# Designing a minibinder against an Enterobacterales esterase

The starting design is a 67-residue minibinder that lays a helix and a strand against an esterase from Enterobacterales. All structures and binding effects described here are computed, not measured.

Target: MAARRLVIVHGFTAAPEHHWFPWLKQQAVKSGLNVTVPRLPDSQAPQPESWLDALEDSIGEPDENSWLVGHSLGCITLLNYLTQRYPGAAAGGLLLVSGFSEPVPGLEMLDSFTRKPVNADSVIARIPQRVVIGSLNDEIVPPEYSLRLSQQLSAPFYALPDHGHFLARDGVTELPLITRLLNPFWQK

Starting design: MVVFIVTDSKGRRRRVFRFRPDDDRTVEEILEAIEAAIEKIKIKGGRVLVIEVIFSGDDVYIVFDVR

Predicted complex (target, then binder):
Amino acid sequence: MAARRLVIVHGFTAAPEHHWFPWLKQQAVKSGLNVTVPRLPDSQAPQPESWLDALEDSIGEPDENSWLVGHSLGCITLLNYLTQRYPGAAAGGLLLVSGFSEPVPGLEMLDSFTRKPVNADSVIARIPQRVVIGSLNDEIVPPEYSLRLSQQLSAPFYALPDHGHFLARDGVTELPLITRLLNPFWQK
Amino acid sequence: MVVFIVTDSKGRRRRVFRFRPDDDRTVEEILEAIEAAIEKIKIKGGRVLVIEVIFSGDDVYIVFDVR
Repeated sequence: MAARRLVIVHGFTAAPEHHWFPWLKQQAVKSGLNVTVPRLPDSQAPQPESWLDALEDSIGEPDENSWLVGHSLGCITLLNYLTQRYPGAAAGGLLLVSGFSEPVPGLEMLDSFTRKPVNADSVIARIPQRVVIGSLNDEIVPPEYSLRLSQQLSAPFYALPDHGHFLARDGVTELPLITRLLNPFWQK
Repeated sequence: MVVFIVTDSKGRRRRVFRFRPDDDRTVEEILEAIEAAIEKIKIKGGRVLVIEVIFSGDDVYIVFDVR
């Protein structure tokens, strides 16, 4: 399994066909990557362990040829996956859109995903390319949460002034910043 | 805070802000700096497209892509 792959992990209330996920899948397939967009169970009432189980069944152990992209709740799900299920595995890169690793006011129903602190040193040691993307007018996950996550992960933070929460209803059905940031790694 | 202009390989001019945060409130200081810079750029007729925040040792670099 040396082929490069991209994994796209959706968030709360979402599904693989939502927002910008199909667009990113198309871009990656055109670039020759194997792409998986796991369907996480009960996304309107998500449970951390069932989401980790679904990821494990869908993508297994990541390696240096694996690029992992998360959106919102999918970001902490990926971090928990890497630190709780596969603490010795590497990945090629991690790109987190509107991510958070701490409780967010207004999203208390999701607090079970952030009860265990993320071991940031473990992530940093095993994943050489780390990026966090946020939106300055995100009213669901305010940008300070994503910026703090980027600081914790020693990752550059990219902010867009007005992409809301990166949802289709915010007008975000494509996200070219992701392909711009991933392009150097896709064109090997 | 130090501000300088860098031209990229596509000829776009980017503004780079450099500062060293004073305490554990680094996130709030960074966001305040970003908001202040966006307003100044807008007054001069520019529009911010993307902001990149880079942590390098004790320094923070905030890079603005402006149209």

The binder's third strand pairs with the target's strand, through backbone hydrogen bonds from I51 to A159 and from V53 to F157. Binder helix residues V27, I30 and L31 gather around target L147, which F55 also touches, and binder D65 forms a salt bridge with target R180. Throughout, residues numbered above 100 belong to the target.

## Trial 1

With L31→I, A33→I, V50→E and E52→L, predicted affinity rises, and this becomes the working design. E50 takes over the R180 salt bridge from D65 and lies against Y158 and L160. L52 gives up a hydrogen bond to Y158 but still packs there. Moving the acid plausibly matches charge to arginine and hydrocarbon to aromatic ring, though no substitution is isolated. I31 loses contact with P143, and I33 makes no steady contact.

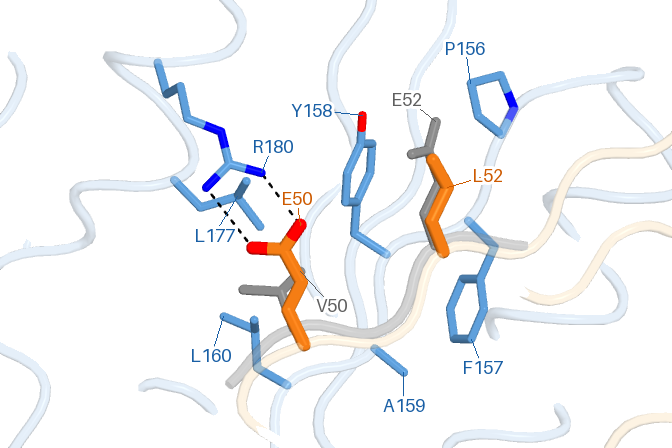
V50→E and E52→L near target Y158, L160 and R180, with old side chains gray, new ones orange and target residues blue. Throughout, dashed lines are the polar contacts of just the one model drawn; only those that persist from model to model count as bonds in the text.

## Trial 2

V27→I, L52→F and F55→Y rank far worse. I27 reaches Q151 and F52 stays on Y158, while Y55 hydrogen-bonds to S150 but leaves L147. E50 also slips off Y158 and L160, suggesting that the added bulk disturbs the fit.

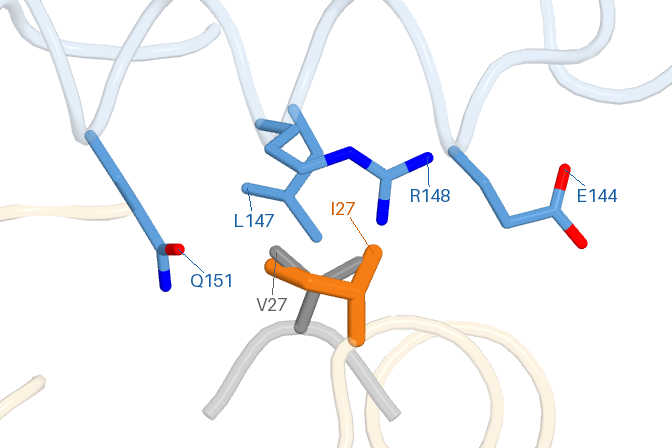
V27→I beside target E144, L147, R148 and Q151.

## Trial 3

The combination V27→T, L49→E and E50→D is predicted to bind worse. T27 adds a hydrogen bond to R148, and E49 remains peripheral. D50 keeps the salt bridge but loses Y158 and L160, so glutamate's extra length may matter as well as its charge.

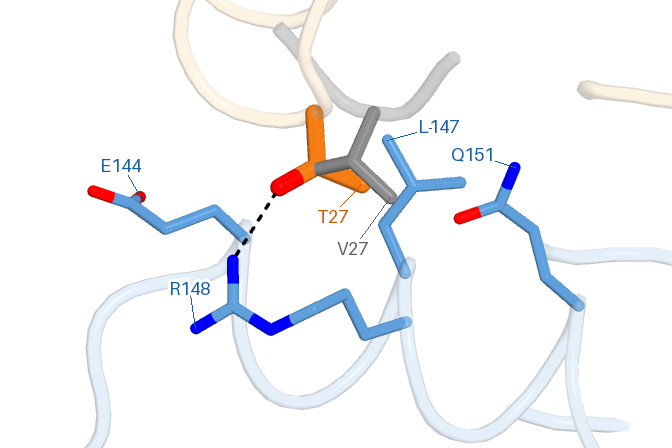
V27→T beside target E144, L147 and R148.

## Trial 4

After E50→A, V53→A and F55→L, the binder is much less likely to bind, by the model. No reliable pose emerges. Alanine cannot bridge to R180 and offers L147 and F157 little surface, so the strand probably loses support at several points.

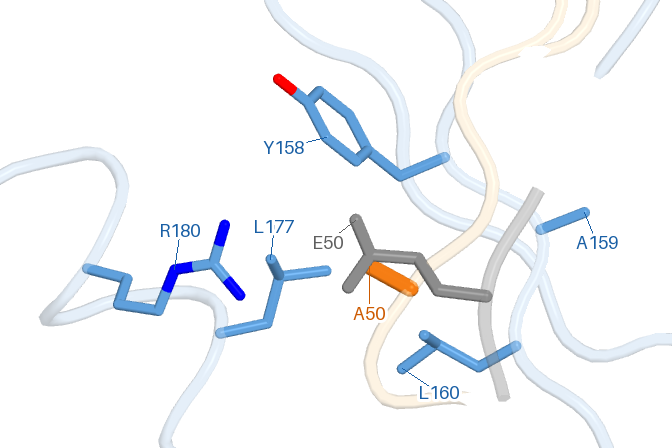
E50→A near target Y158, L160 and R180.

## Trial 5

I38→F, V48→I, I51→L and F55→W are predicted to weaken binding sharply. Yet F38 gains L136 and P161, W55 adds a hydrogen bond to S150, and L51 keeps the backbone pairing while trading L136 for A159. The contacts do not explain the drop.

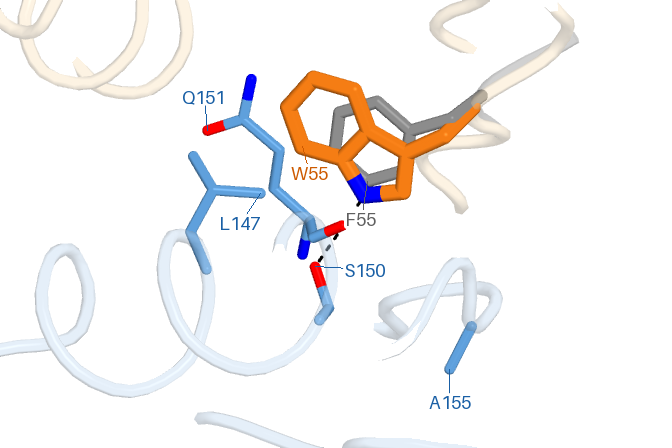
F55→W beside target L147, S150 and Q151.

## Trial 6

L49→Y, F55→R and F64→V rank better and are carried into the working design. R55 gives up phenylalanine's contacts with L147 and S150 and hydrogen-bonds to Q151, a natural partner for a polar side chain. Elsewhere, I38 settles on L136 and I54 on P156. Y49 only grazes the target and V64 makes no steady contact, but either could contribute through the binder's fold.

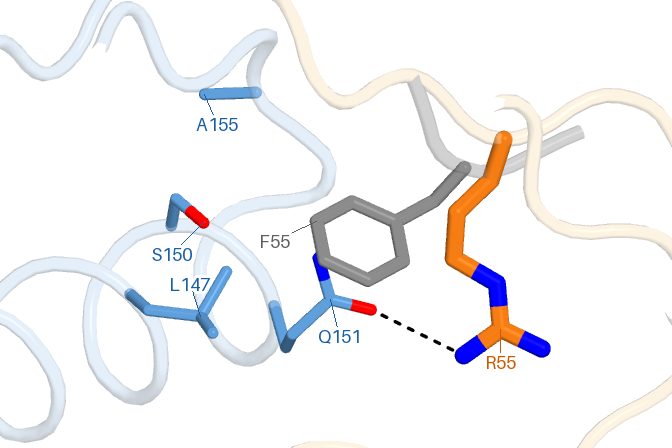
F55→R beside target L147, S150 and Q151.

## Trial 7

With V27→F, I31→D, I51→G and L52→M, predicted affinity falls steeply. The model cannot place the binder with confidence. Aspartate brings charge to where I31 met L147 and the acidic E144, and glycine may loosen the pairing strand.

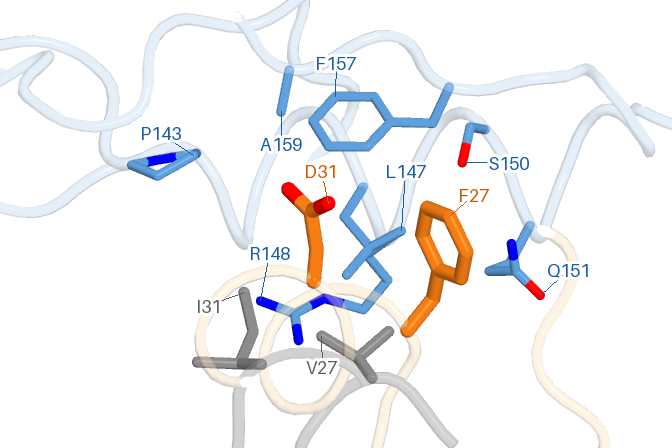
V27→F and I31→D, overlaid on the earlier pose, near target P143, L147 and R148.

## Trial 8

V27→A, I51→V and L52→E are predicted to bind far worse. A27 and V51 keep their partners, and E52 recovers the hydrogen bond to Y158. However, E50 leaves Y158 and L160, I38 leaves L136, and binder E28 pairs with R148 while approaching the like-charged E144. Poorer nonpolar packing may outweigh the new polar contacts.

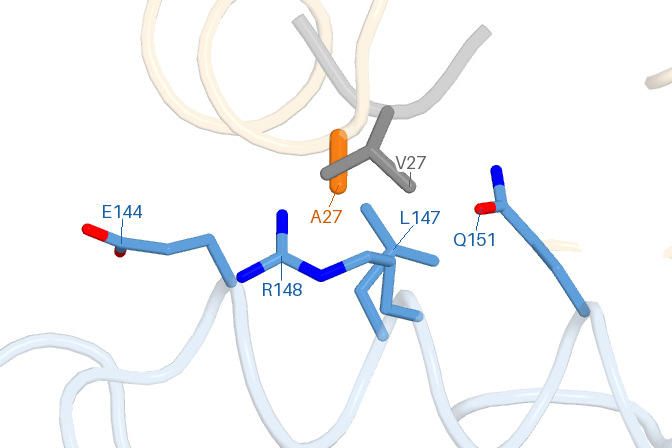
V27→A beside target E144, L147 and R148.

## Trial 9

I31→Y, Y49→M and R55→S leave predicted affinity about the same, so the working design stands. Y31 keeps E144 and L147 and adds P143, M49 stays peripheral, and S55 only brushes Q151. The arginine's hydrogen bond seems dispensable, unless the tyrosine compensates.

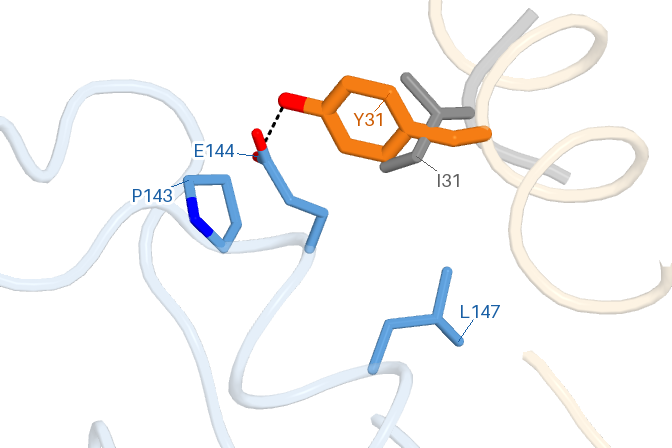
I31→Y beside target P143, E144 and L147.

## Trial 10

The variant with V2→I, F19→V, G46→K and I51→V ranks worse. Only position 51 has a steady target contact, and its backbone bond survives. Still, I38 loses L136, E50 loses L160 and R55 loses its hydrogen bond, perhaps because changes within the binder shift its seating.

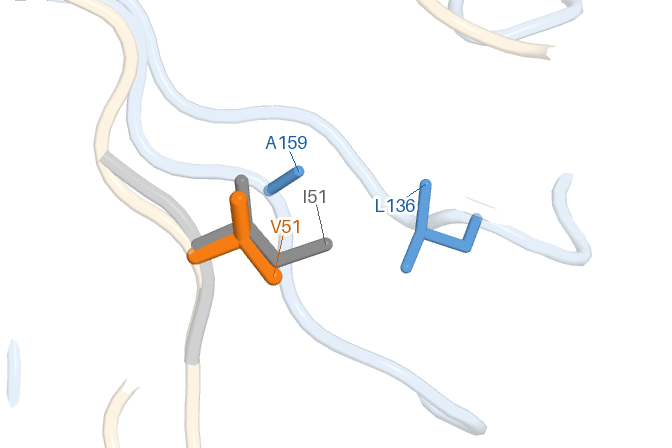
I51→V near target L136 and A159.

## Trial 11

I31→P, L52→Y and I54→K make the binder much less likely to bind, by the model. Its placement becomes uncertain. Proline probably distorts the helix facing L147, while lysine replaces a nonpolar partner of P156.

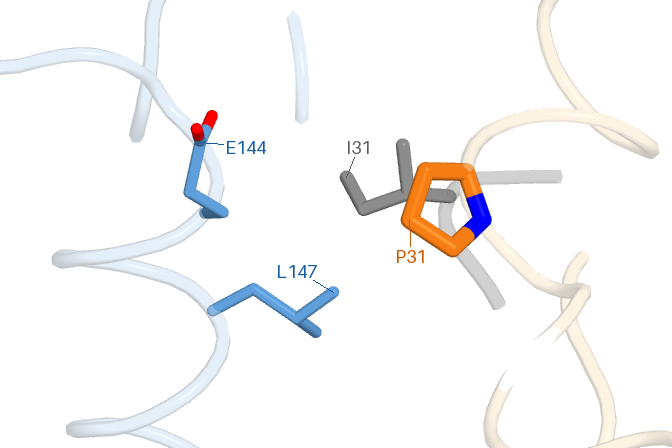
I31→P, overlaid on the earlier pose, near target E144 and L147.

## Trial 12

Predicted affinity drops a long way with I30→M, I51→Y and V53→L. No dependable complex is found. Positions 51 and 53 make the backbone bonds to A159 and F157, and both lose the beta-branched side chains that favor a strand. M30 also alters a contact with L147.

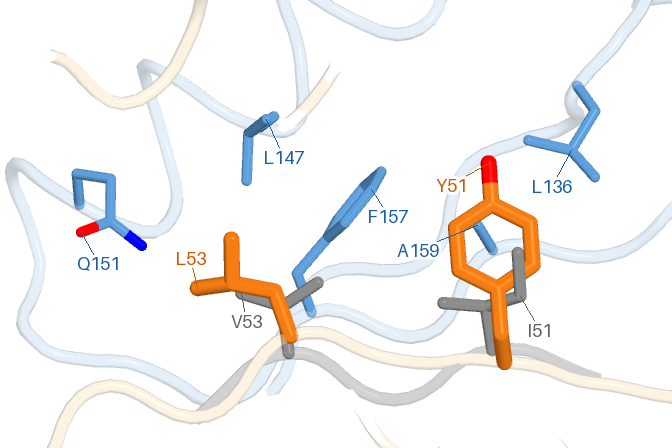
I51→Y and V53→L, overlaid on the earlier pose, near target L147, F157 and A159.

## Trial 13

I31→E, I34→L, V53→T and R55→H rank far worse. The pose is again unresolved. As in trial 7, an acid at 31 could repel E144. Threonine keeps valine's shape but puts a hydroxyl where the side chain packed on F157.

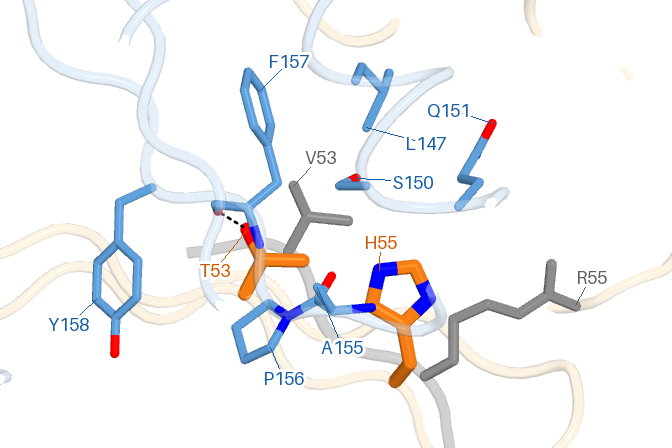
V53→T and R55→H near target L147, Q151 and F157.

## Trial 14

Together, I30→M, I38→L, V53→A and R55→L are predicted to weaken binding greatly. The model settles on no clear arrangement. The replaced residues touched L147, L136, F157 and Q151, respectively, so keeping side chains nonpolar at the first three is apparently not enough.

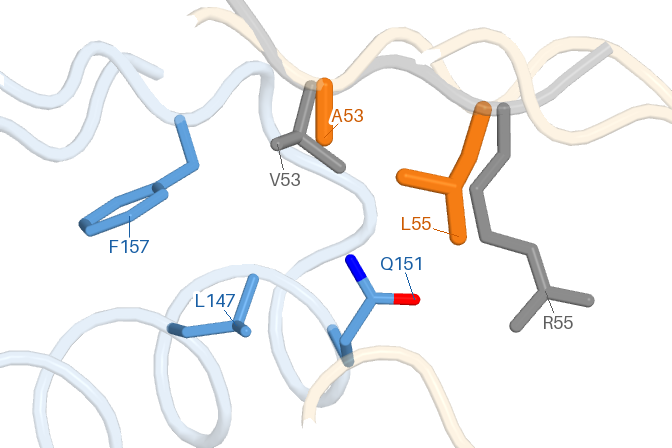
V53→A and R55→L, overlaid on the earlier pose, near target L147, Q151 and F157.

## Trial 15

With I34→Y, Y49→E, E50→L and L52→F, the design is predicted to bind much worse. It has no trustworthy pose. Leucine cannot make the R180 salt bridge, and the acid at 49, a position that only skimmed L160 and P161, seems not to stand in for it.

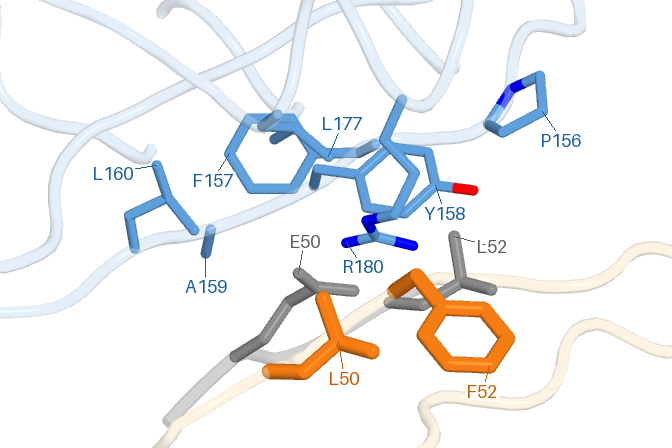
E50→L and L52→F, overlaid on the earlier pose, near target Y158, L160 and R180.

## Trial 16

E50→S, I51→L, I54→T and R55→K bring a large fall in predicted affinity. L51 maintains the backbone pairing, but S50 loses R180 and Y158, T54 leaves P156, and K55 makes no steady contact. Strand pairing seems to need side-chain support.

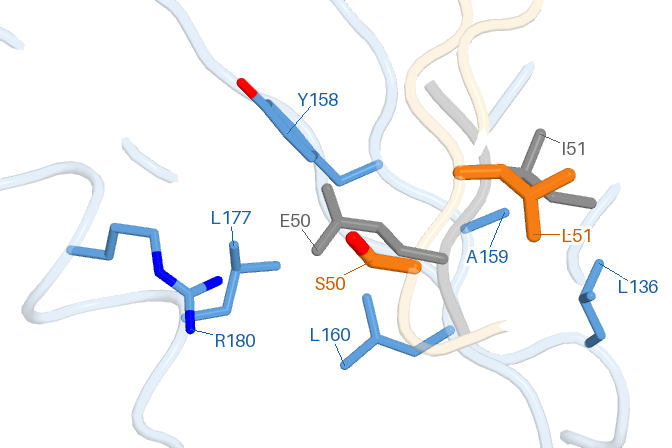
E50→S and I51→L near target Y158, A159, L160 and R180.

## Trial 17

S9→T, V27→A and L52→E rank far worse. T9 has no steady target contact. As in trial 8, E52 hydrogen-bonds to Y158, E28 approaches E144 and R148, and I38 leaves L136. Since I51 is intact this time, suspicion falls on A27, E52 or both.

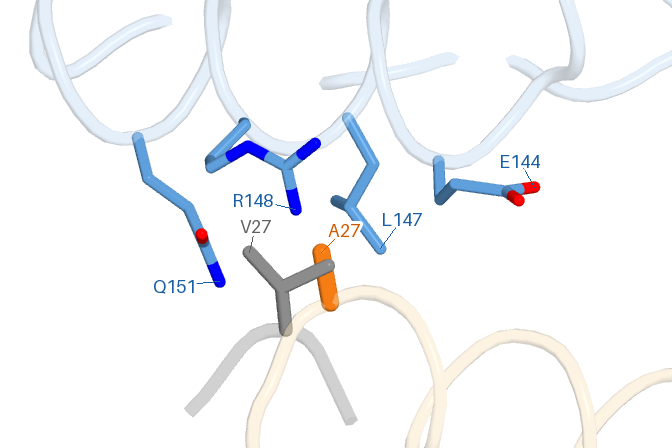
V27→A near target E144, L147, R148 and Q151.

## Trial 18

I34→S, I51→W, L52→F and V53→Q leave the binder far less likely to bind, by the model. No convincing pose results. Three consecutive strand residues grow larger, and glutamine brings polarity to F157, which may prevent close pairing.

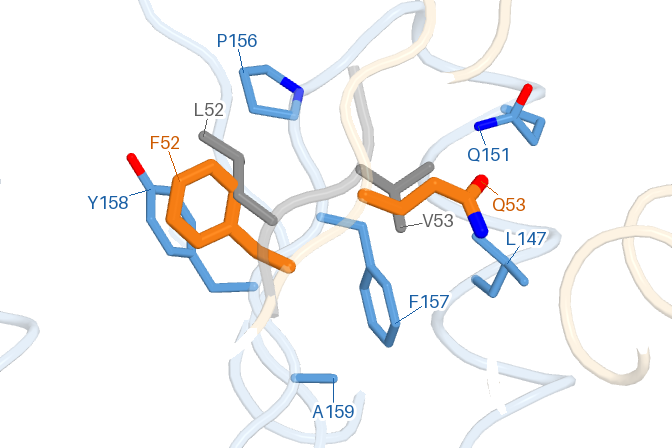
L52→F and V53→Q, overlaid on the earlier pose, near target L147, F157 and Y158.

## What the predictions favor

The best design comes from trial 6 and carries L31→I, A33→I, L49→Y, V50→E, E52→L, F55→R and F64→V. It ranks far better than the start, with a confidently predicted interface.

Final design: MVVFIVTDSKGRRRRVFRFRPDDDRTVEEIIEIIEAAIEKIKIKGGRVYEILVIRSGDDVYIVVDVR

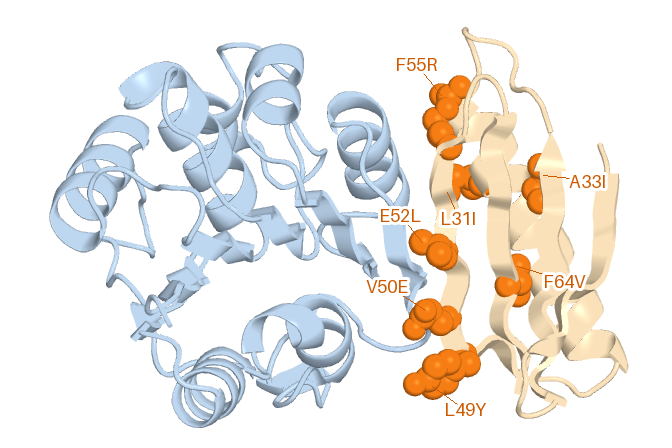
The final complex, with the target pale blue, the binder pale orange and side chains that differ from the start as orange spheres.

Because substitutions come in groups, preferences at single positions are inferences. The predictions favor a binder strand paired with target F157 and A159, with beta-branched, nonpolar I51 and V53. Every variant replacing either ranks lower, and none replacing V53 has a reliable pose. Along that strand, they favor glutamate at 50 to reach R180 while covering Y158 and L160, leucine at 52 on Y158, and isoleucine at 54 on P156. Position 55, near Q151, fares best with arginine, though a serine variant ranks similarly.

On the binder helix, the model prefers V27, I30 and I31 around L147, with room for tyrosine at 31, and I38 on L136. Avoid acids or proline at 31, shorter or uncharged replacements for E50, and aromatic rings at 51 or 52. Be wary of trading packing for an extra hydrogen bond, since several variants gain one and are still predicted to bind worse.